The binder covers a largely helical surface of bacterial septicolysin, where a stretch near the start of the chain lies beside another near the end. Leucine, isoleucine and tryptophan side chains sit there among charged and polar neighbors.

The target sequence: MKLAEALIERSDLQKRLSLLEGRLKRSSRVQEGDEPPESPRYLLTELDVLSKSLEDLIRRINRTNVLTAINRESLADLIVRRDGIAKKKGILMNVIESASVTPERYSQAEVRYLNTISVPDLQKQFDALAREYRLLDTQIQRQNWITELLE

The starting design, a 76-residue minibinder: MTFKEIVFAAYRYMKSLVAQGVSISDAYARMRAELERLRARSGDPEEQENVDDVLELMDQLFGPLAEEDREQAAAQ

Modelled complex:
Amino acid sequence: MKLAEALIERSDLQKRLSLLEGRLKRSSRVQEGDEPPESPRYLLTELDVLSKSLEDLIRRINRTNVLTAINRESLADLIVRRDGIAKKKGILMNVIESASVTPERYSQAEVRYLNTISVPDLQKQFDALAREYRLLDTQIQRQNWITELLE
Amino acid sequence: MTFKEIVFAAYRYMKSLVAQGVSISDAYARMRAELERLRARSGDPEEQENVDDVLELMDQLFGPLAEEDREQAAAQ
């Protein structure tokens, strides 16, 4: 299967595990004299099967990401760079919001509040990171379409 | 429809469009429109939640322009 399909399958397995947790919780306790909606033993067996399938899939995805070469880097390296850019973008967005919401002038109480950094310059830096993120993420997405998932 | 049925149908639809020469960006936009139509016509809250979860995943995997534009708009 392609790496893109494997990433979808990983998300499906994670969703099924989340739903299975709910099923286990509903069957973990009953009123005296009642039976659980589903067999807890059966649900625990399914948990083992799904957990093993997810672990094997994650191992194959990680192996594929590390072994896929792109211009002297790996696909794993590109993902790390993209995620680093995303984190920096998020920090800059929060700083821009903080600097933009507070009034620039001091109150009538003689306390002055001044911007210590240029909000327009921060916005330019954010916009540059957003462009870099988009280019890198597009490259990763295209690679996911063509790369075969390794054993 | 389950999460699995919806997400793999969406992926297969995108793959078919890309195979016909549609760009990944345009294939994503068409797939997204079909999911929104499914959501709108669904009378089942669980199916609607599954569509929303699929939309979130597909945006993360295949929506670089939509994700980027949405993040930039939120920053302003």
């Amino acid at each position: 299967m392609k790496l893109a399909e494997a990433l979808i399958e990983r998300s499906d397995l994670q969703k099924r595990l989340s739903l299975l947790e709910g099923r286990l919780k509903r069957s973990s306790r009953v009123q005296e004299g009642d039976e659980p909606p589903e067999s807890p033993r059966y649900l625990l067996t399914e948990l083992d099967v799904l957990s093993k399938s997810l672990e094997d899939l994650i191992r194959r995805i990680n192996r594929t990401n590390v072994l896929t070469a792109i211009n002297r880097e790996s696909l794993a390296d590109l993902i790390v760079r993209r995620d680093g850019i995303a984190k920096k973008k998020g920090i800059l967005m929060n700083v821009i919001e903080s600097a933009s919401v507070t009034p620039e002038r001091y109150s009538q109480a003689e306390v002055r509040y001044l911007n210590t950094i240029s909000v327009p310059d921060l916005q330019k830096q954010f916009d540059a990171l957003a462009r870099e993120y988009r280019l890198l993420d597009t490259q990763i997405q295209r690679q996911n379409w063509i790369t075969e998932l390794l054993e | 429809m389950t999460f699995k049925e919806i997400v793999f149908a969406a992926y297969r639809y995108m793959k078919s469009l890309v195979a016909q020469g549609v760009s990944i960006s345009d294939a994503y936009a068409r797939m997204r429109a079909e999911l929104e139509r499914l959501r709108a016509r669904s009378g089942d809250p669980e199916e609607q939640e599954n569509v929303d979860d699929v939309l979130e995943l597909m945006d993360q995997l295949f929506g670089p322009l939509a994700e980027e534009d949405r993040e930039q708009a939120a920053a302003q």

Every structure and outcome here reflects a computer prediction of the interface, not a laboratory measurement. Each step mutates the best design so far, the incumbent, and is compared with it.

## Step 1: Position 3

What does F3Q do in the binder's first helix? It is predicted to be severely damaging, so the starting design remains the incumbent. Phe3 rests against the target's Asp12 and Lys15, whereas the glutamine variant cannot be placed reliably. The ring may offer those side chains' carbon atoms a broad surface that a flexible amide cannot.

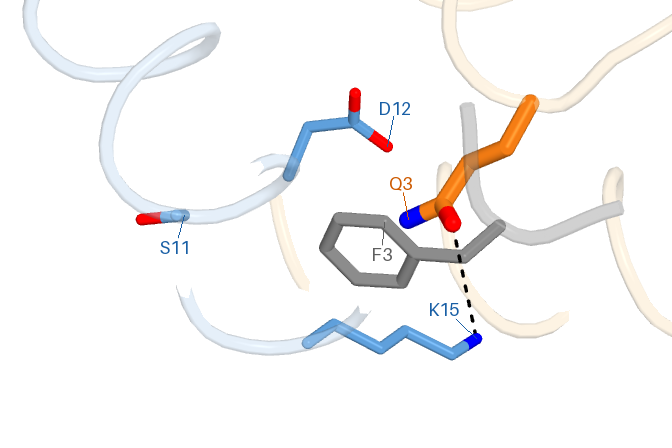
F3Q beside target Ser11, Asp12 and Lys15, with the old side chain gray, the new one orange and target residues blue. Only one of the repeated predictions is pictured each time, with dashes for its possible hydrogen bonds; the text counts only contacts that most of the models share.

## Step 2: Three aromatic rings

How do K15F in helix 1 and P64W and A75Y in helix 3 fare? Together they are computed to be highly unfavorable and are dropped. Beforehand, binder Lys15 grazes target Trp145, Pro64 meets target Gln141, and Ala75 has no lasting contact. Afterward, no dependable binding arrangement emerges, leaving the culprit unknown.

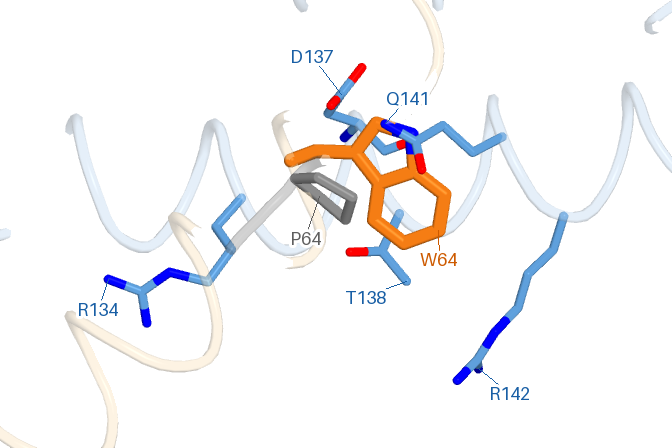
P64W, overlaid on the earlier pose, near target Thr138, Gln141 and Arg142.

## Step 3: Position 62

What follows from F62A in helix 3? The mutation is predicted to be advantageous, giving a new incumbent. Phe62 lies against the target's Ala4, Ile8 and Trp145, while alanine only brushes Trp145.

Elsewhere, binder Phe3 reaches target Ser11, binder Asn50 hydrogen-bonds to target Lys15, and binder Leu57 trades target Ser11 for Ile8, although binder Met14 leaves Trp145. Removing the ring may let the helices settle more comfortably.

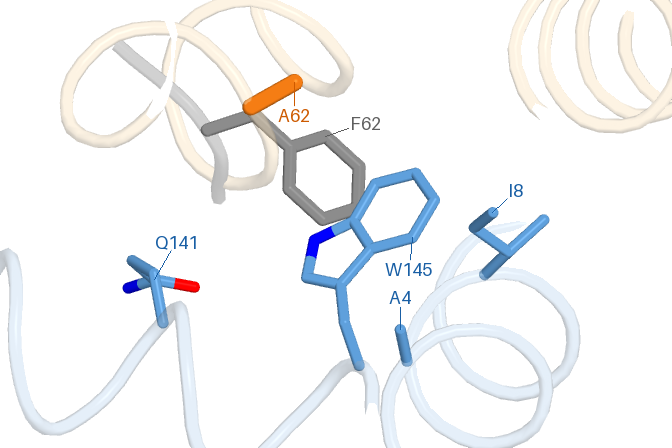
F62A beside target Ala4, Ile8, Gln141 and Trp145.

## Step 4: Positions 7, 18 and 49

What about V7A and V18I in helix 1, with E49Q in helix 3? The set is computed to be strongly favorable, and all three join the incumbent. Ala7 retains little of valine's contact with target Ile8, position 18 still has no steady partner, and position 49 still skims target Lys15.

The gains appear elsewhere: binder Tyr11, Met14 and Leu57 pick up target Ala4, Trp145 and Ser11, respectively, and binder Lys4 no longer sits near the target's like-charged Arg16. A better overall fit is plausible, but no single mutation can take credit.

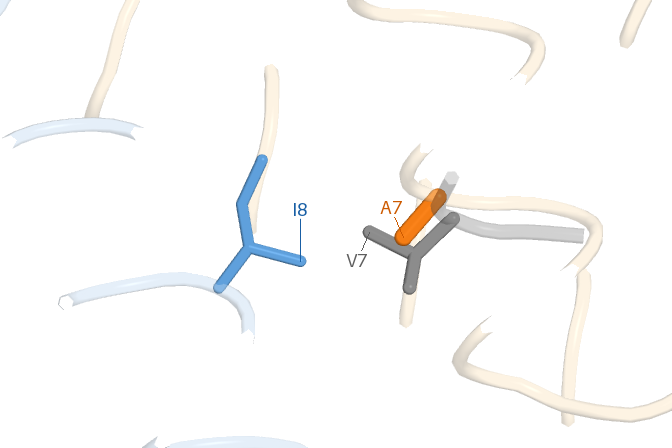
V7A beside target Ile8.

## Step 5: Position 61

Does helix 3 accommodate L61W? The change is predicted to be very damaging and is discarded. Leu61 nestles against target Leu7 and Ile8, its backbone hydrogen-bonded to target Trp145. Tryptophan keeps Ile8 and meets target Gln141, but loses Leu7 and that bond, suggesting it is too bulky for this spot.

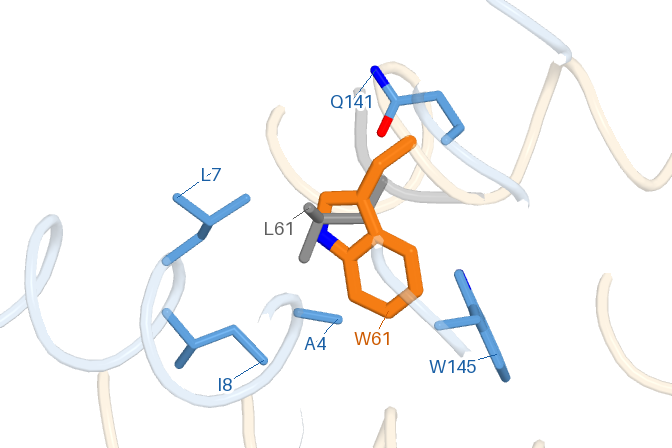
L61W among target Leu7, Ile8, Gln141 and Trp145.

## Step 6: Position 4

Does K4R in helix 1 make a difference? It is predicted to be tolerated, with no real gain, so lysine stays. Both side chains touch target Asp12 and form a salt bridge with target Glu9, as suits a positive charge facing an acidic patch.

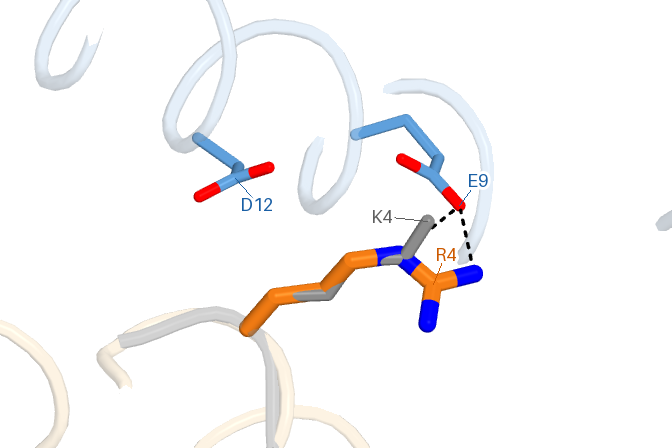
K4R beside target Glu9 and Asp12.

## Step 7: Position 68

What happens when E68A removes a charge from helix 3? The effect is computed to be neutral, and the incumbent stands. Glu68 leans on target Thr138 and pairs with target Arg142; alanine hardly reaches either. Binder Glu71 also loses its salt bridge, while Pro64 gains target Asp137. These charge pairs appear dispensable.

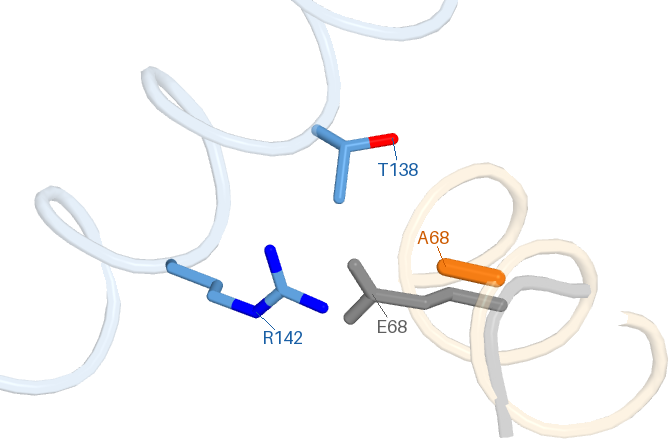
E68A beside target Thr138 and Arg142.

## Step 8: Position 71

And E71A, one turn farther along? It is predicted to be tolerated but is not adopted. The salt bridge to target Arg134 disappears with little consequence, perhaps because water satisfies these charges nearly as well.

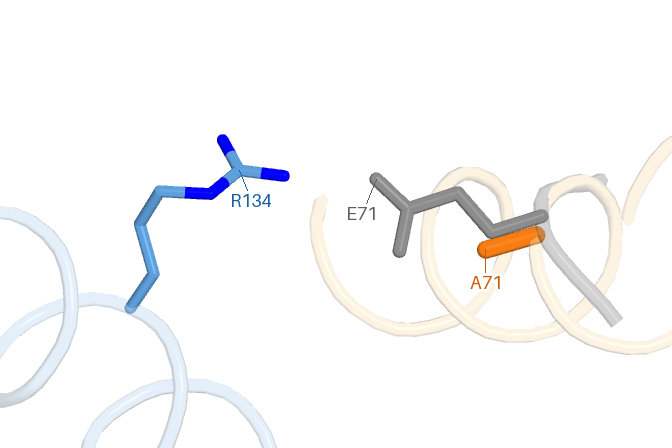
E71A near target Arg134.

## Step 9: Position 8

How does F8L affect helix 1? The swap is computed to be about even, leaving Phe8 in place. Leucine covers the same target residues, Glu5 and Ile8, and binder Arg12 gains a salt bridge to Glu5. A sizable nonpolar side chain seems sufficient, aromatic or not.

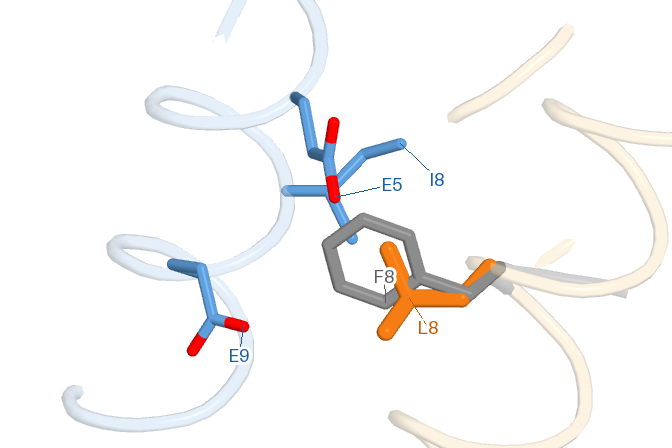
F8L beside target Glu5, Ile8 and Glu9.

## Step 10: Positions 8, 64 and 65

What if F8E accompanies P64L and L65V in helix 3? The combination is predicted to be heavily damaging and is rejected. Glu8 gives up phenylalanine's packing and puts negative charge near target Glu9. Leu64 spreads onto target Arg134 and Asp137, while Val65 gains target Thr138 but loses leucine's contact with target Trp145. Repulsion and lost nonpolar packing could both contribute.

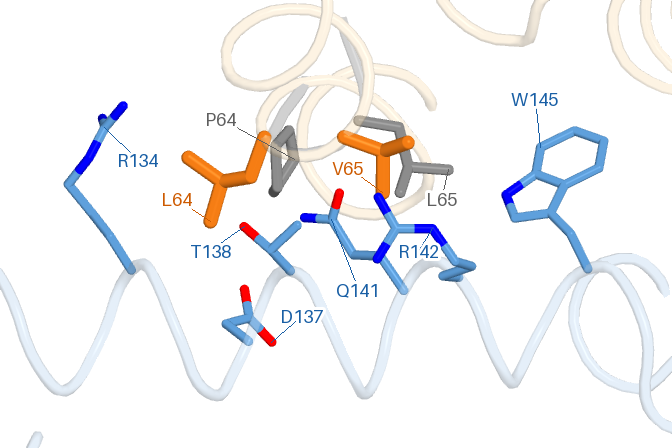
L65V and P64L near target Asp137, Thr138, Gln141 and Trp145.

## Step 11: Positions 8, 68 and 71

Where do F8A, E68W and E71D lead? They are computed to be deeply unfavorable, and none is kept. Ala8 loses hold of target Glu5 and Ile8, while Trp68 and Asp71 forfeit the bridges to target Arg142 and Arg134. Since those bridges appear expendable, suspicion falls on Ala8, though the added tryptophan could also matter.

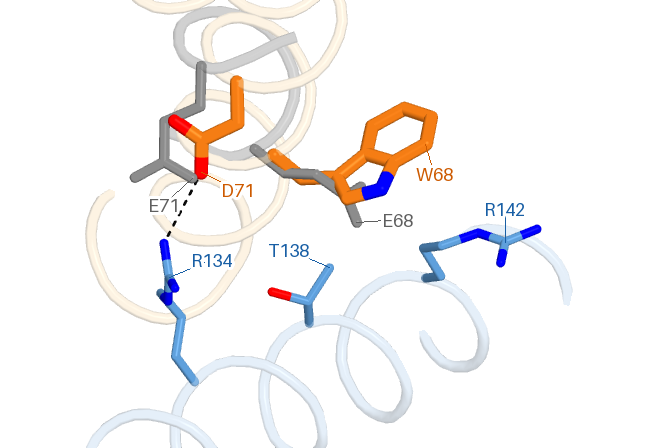
E68W and E71D near target Arg134, Thr138 and Arg142.

## Step 12: Position 65

What does L65A do alone? It is predicted to be severely damaging, so leucine remains. Leu65 sits against the target's Gln141, Arg142 and Trp145. With alanine the binder shifts, this position merely grazes target Arg134 and Asp137, and binder Pro64 and Glu68 lose target Thr138. Leucine's bulk probably anchors this part of helix 3.

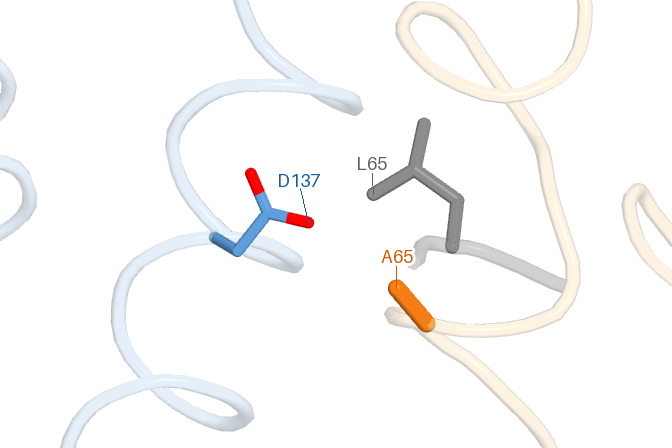
L65A near target Asp137, with the old binder overlaid on the new pose.

## Step 13: Position 60

Does adding charge to helix 3 through Q60E matter? The mutation is predicted to be tolerated, without displacing the incumbent. Either side chain only skims target Gln141, which may explain the indifference.

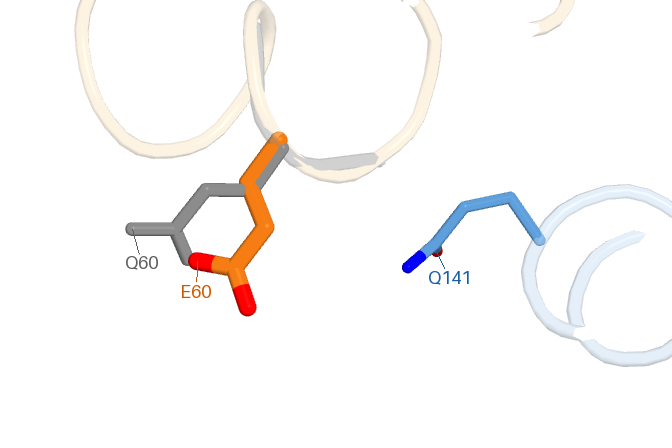
Q60E near target Gln141.

## Step 14: Positions 4, 61 and 71

How do K4R, L61H and E71K combine? The result is computed to be highly unfavorable and is set aside. Arg4 preserves the bridge to target Glu9, and Lys71 loses the one to target Arg134. His61 keeps target Leu7 and hydrogen-bonds to target Gln141, but lets go of target Ile8. Given the earlier single mutations, the more polar histidine is the likeliest cause.

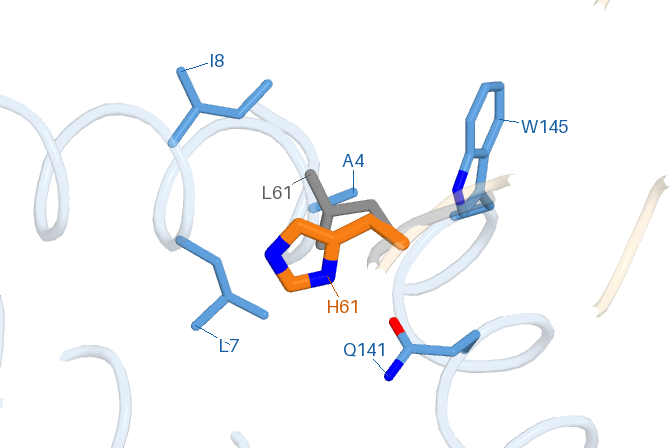
L61H among target Leu7, Ile8, Gln141 and Trp145.

## Step 15: Positions 8, 49 and 62

What comes of F8Y, Q49E and A62G? The trio is predicted to be very damaging, and the incumbent holds. Tyr8 adds a hydrogen bond to target Glu9, Glu49 drifts from target Lys15, and the Gly62 backbone bonds to target Gln141. Meanwhile, binder Leu61 loses target Ile8, and binder Leu65 loses target Arg142 and Trp145. The new bonds apparently cannot replace that packing, and glycine may also loosen the helix.

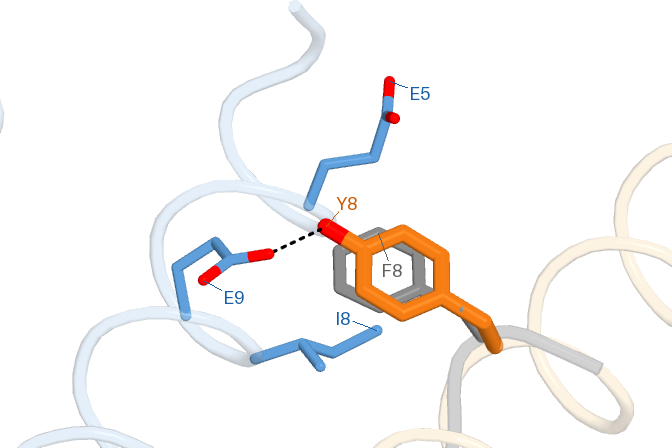
F8Y beside target Glu5, Ile8 and Glu9.

## Step 16: Positions 53, 62 and 68

How does helix 3 respond to D53E, A62N and E68D? They are computed to be strongly unfavorable and go no further. Position 53 keeps its salt bridge to target Lys15, but the binder shifts. Asn62 now meets target Leu7, Asn65, Ile79 and Asn144, Asp68 lacks the bridge to target Arg142, and Leu61 loses target Ile8 and Trp145. The displacement may explain the loss, though its cause is not isolated.

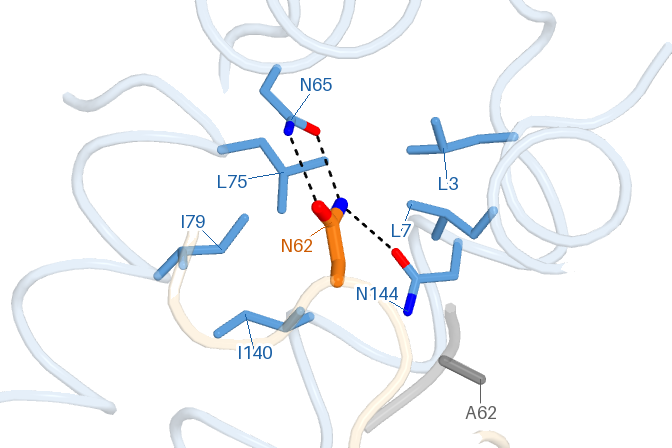
A62N near target Leu7, Asn65, Ile79 and Asn144, with the old binder overlaid on the new pose.

## Step 17: Positions 3, 4 and 15

What do F3Q, K4R and K15W do together in helix 1? They are predicted to be heavily damaging and are not retained. Gln3 hydrogen-bonds to target Ser11 and Lys15 but loses the ring's packing against Ser11 and Asp12. Arg4 still pairs with target Glu9, and Trp15 touches target Trp145 as lysine does. F3Q is the leading suspect, given its result alone.

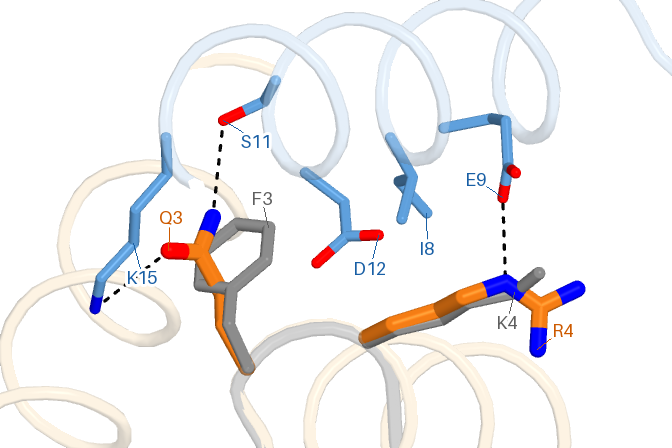
F3Q and K4R beside target Glu9, Ser11, Asp12 and Lys15.

## What the predictions favor

The best design comes from step 4. It carries V7A, V18I, E49Q and F62A, and is computed to be far more favorable than the start, with a confidently modelled interface.

Its sequence: MTFKEIAFAAYRYMKSLIAQGVSISDAYARMRAELERLRARSGDPEEQQNVDDVLELMDQLAGPLAEEDREQAAAQ

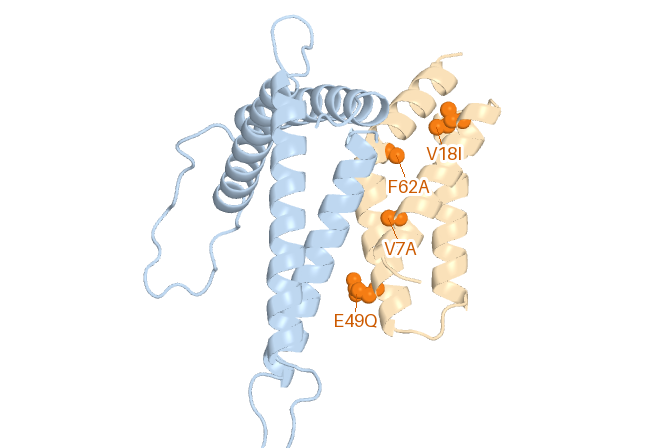
The final complex, with the target pale blue, the binder pale orange and side chains that differ from the start as orange spheres.

The predictions favor nonpolar cover over the target's Leu7, Ile8 and Trp145. Binder helix 3 supplies Leu57, Leu61 and Leu65, with leucine preferred to tryptophan at 61 and to alanine at 65. Helix 1 supplies phenylalanine or leucine at 8, plus Tyr11 and Met14, which go untested. Nearby, position 3 prefers phenylalanine to glutamine, and position 62 does best with a small alanine.

Around this core, a positive side chain at binder position 4 pairs with target Glu9, while binder Asn50 and Asp53 engage target Lys15. The salt bridges from binder Glu68 and Glu71 appear optional. The predictions argue against trading core packing for hydrogen bonds and, more tentatively because the evidence comes from combined mutations, against tiny or acidic residues at 8, histidine at 61, and glycine or asparagine at 62.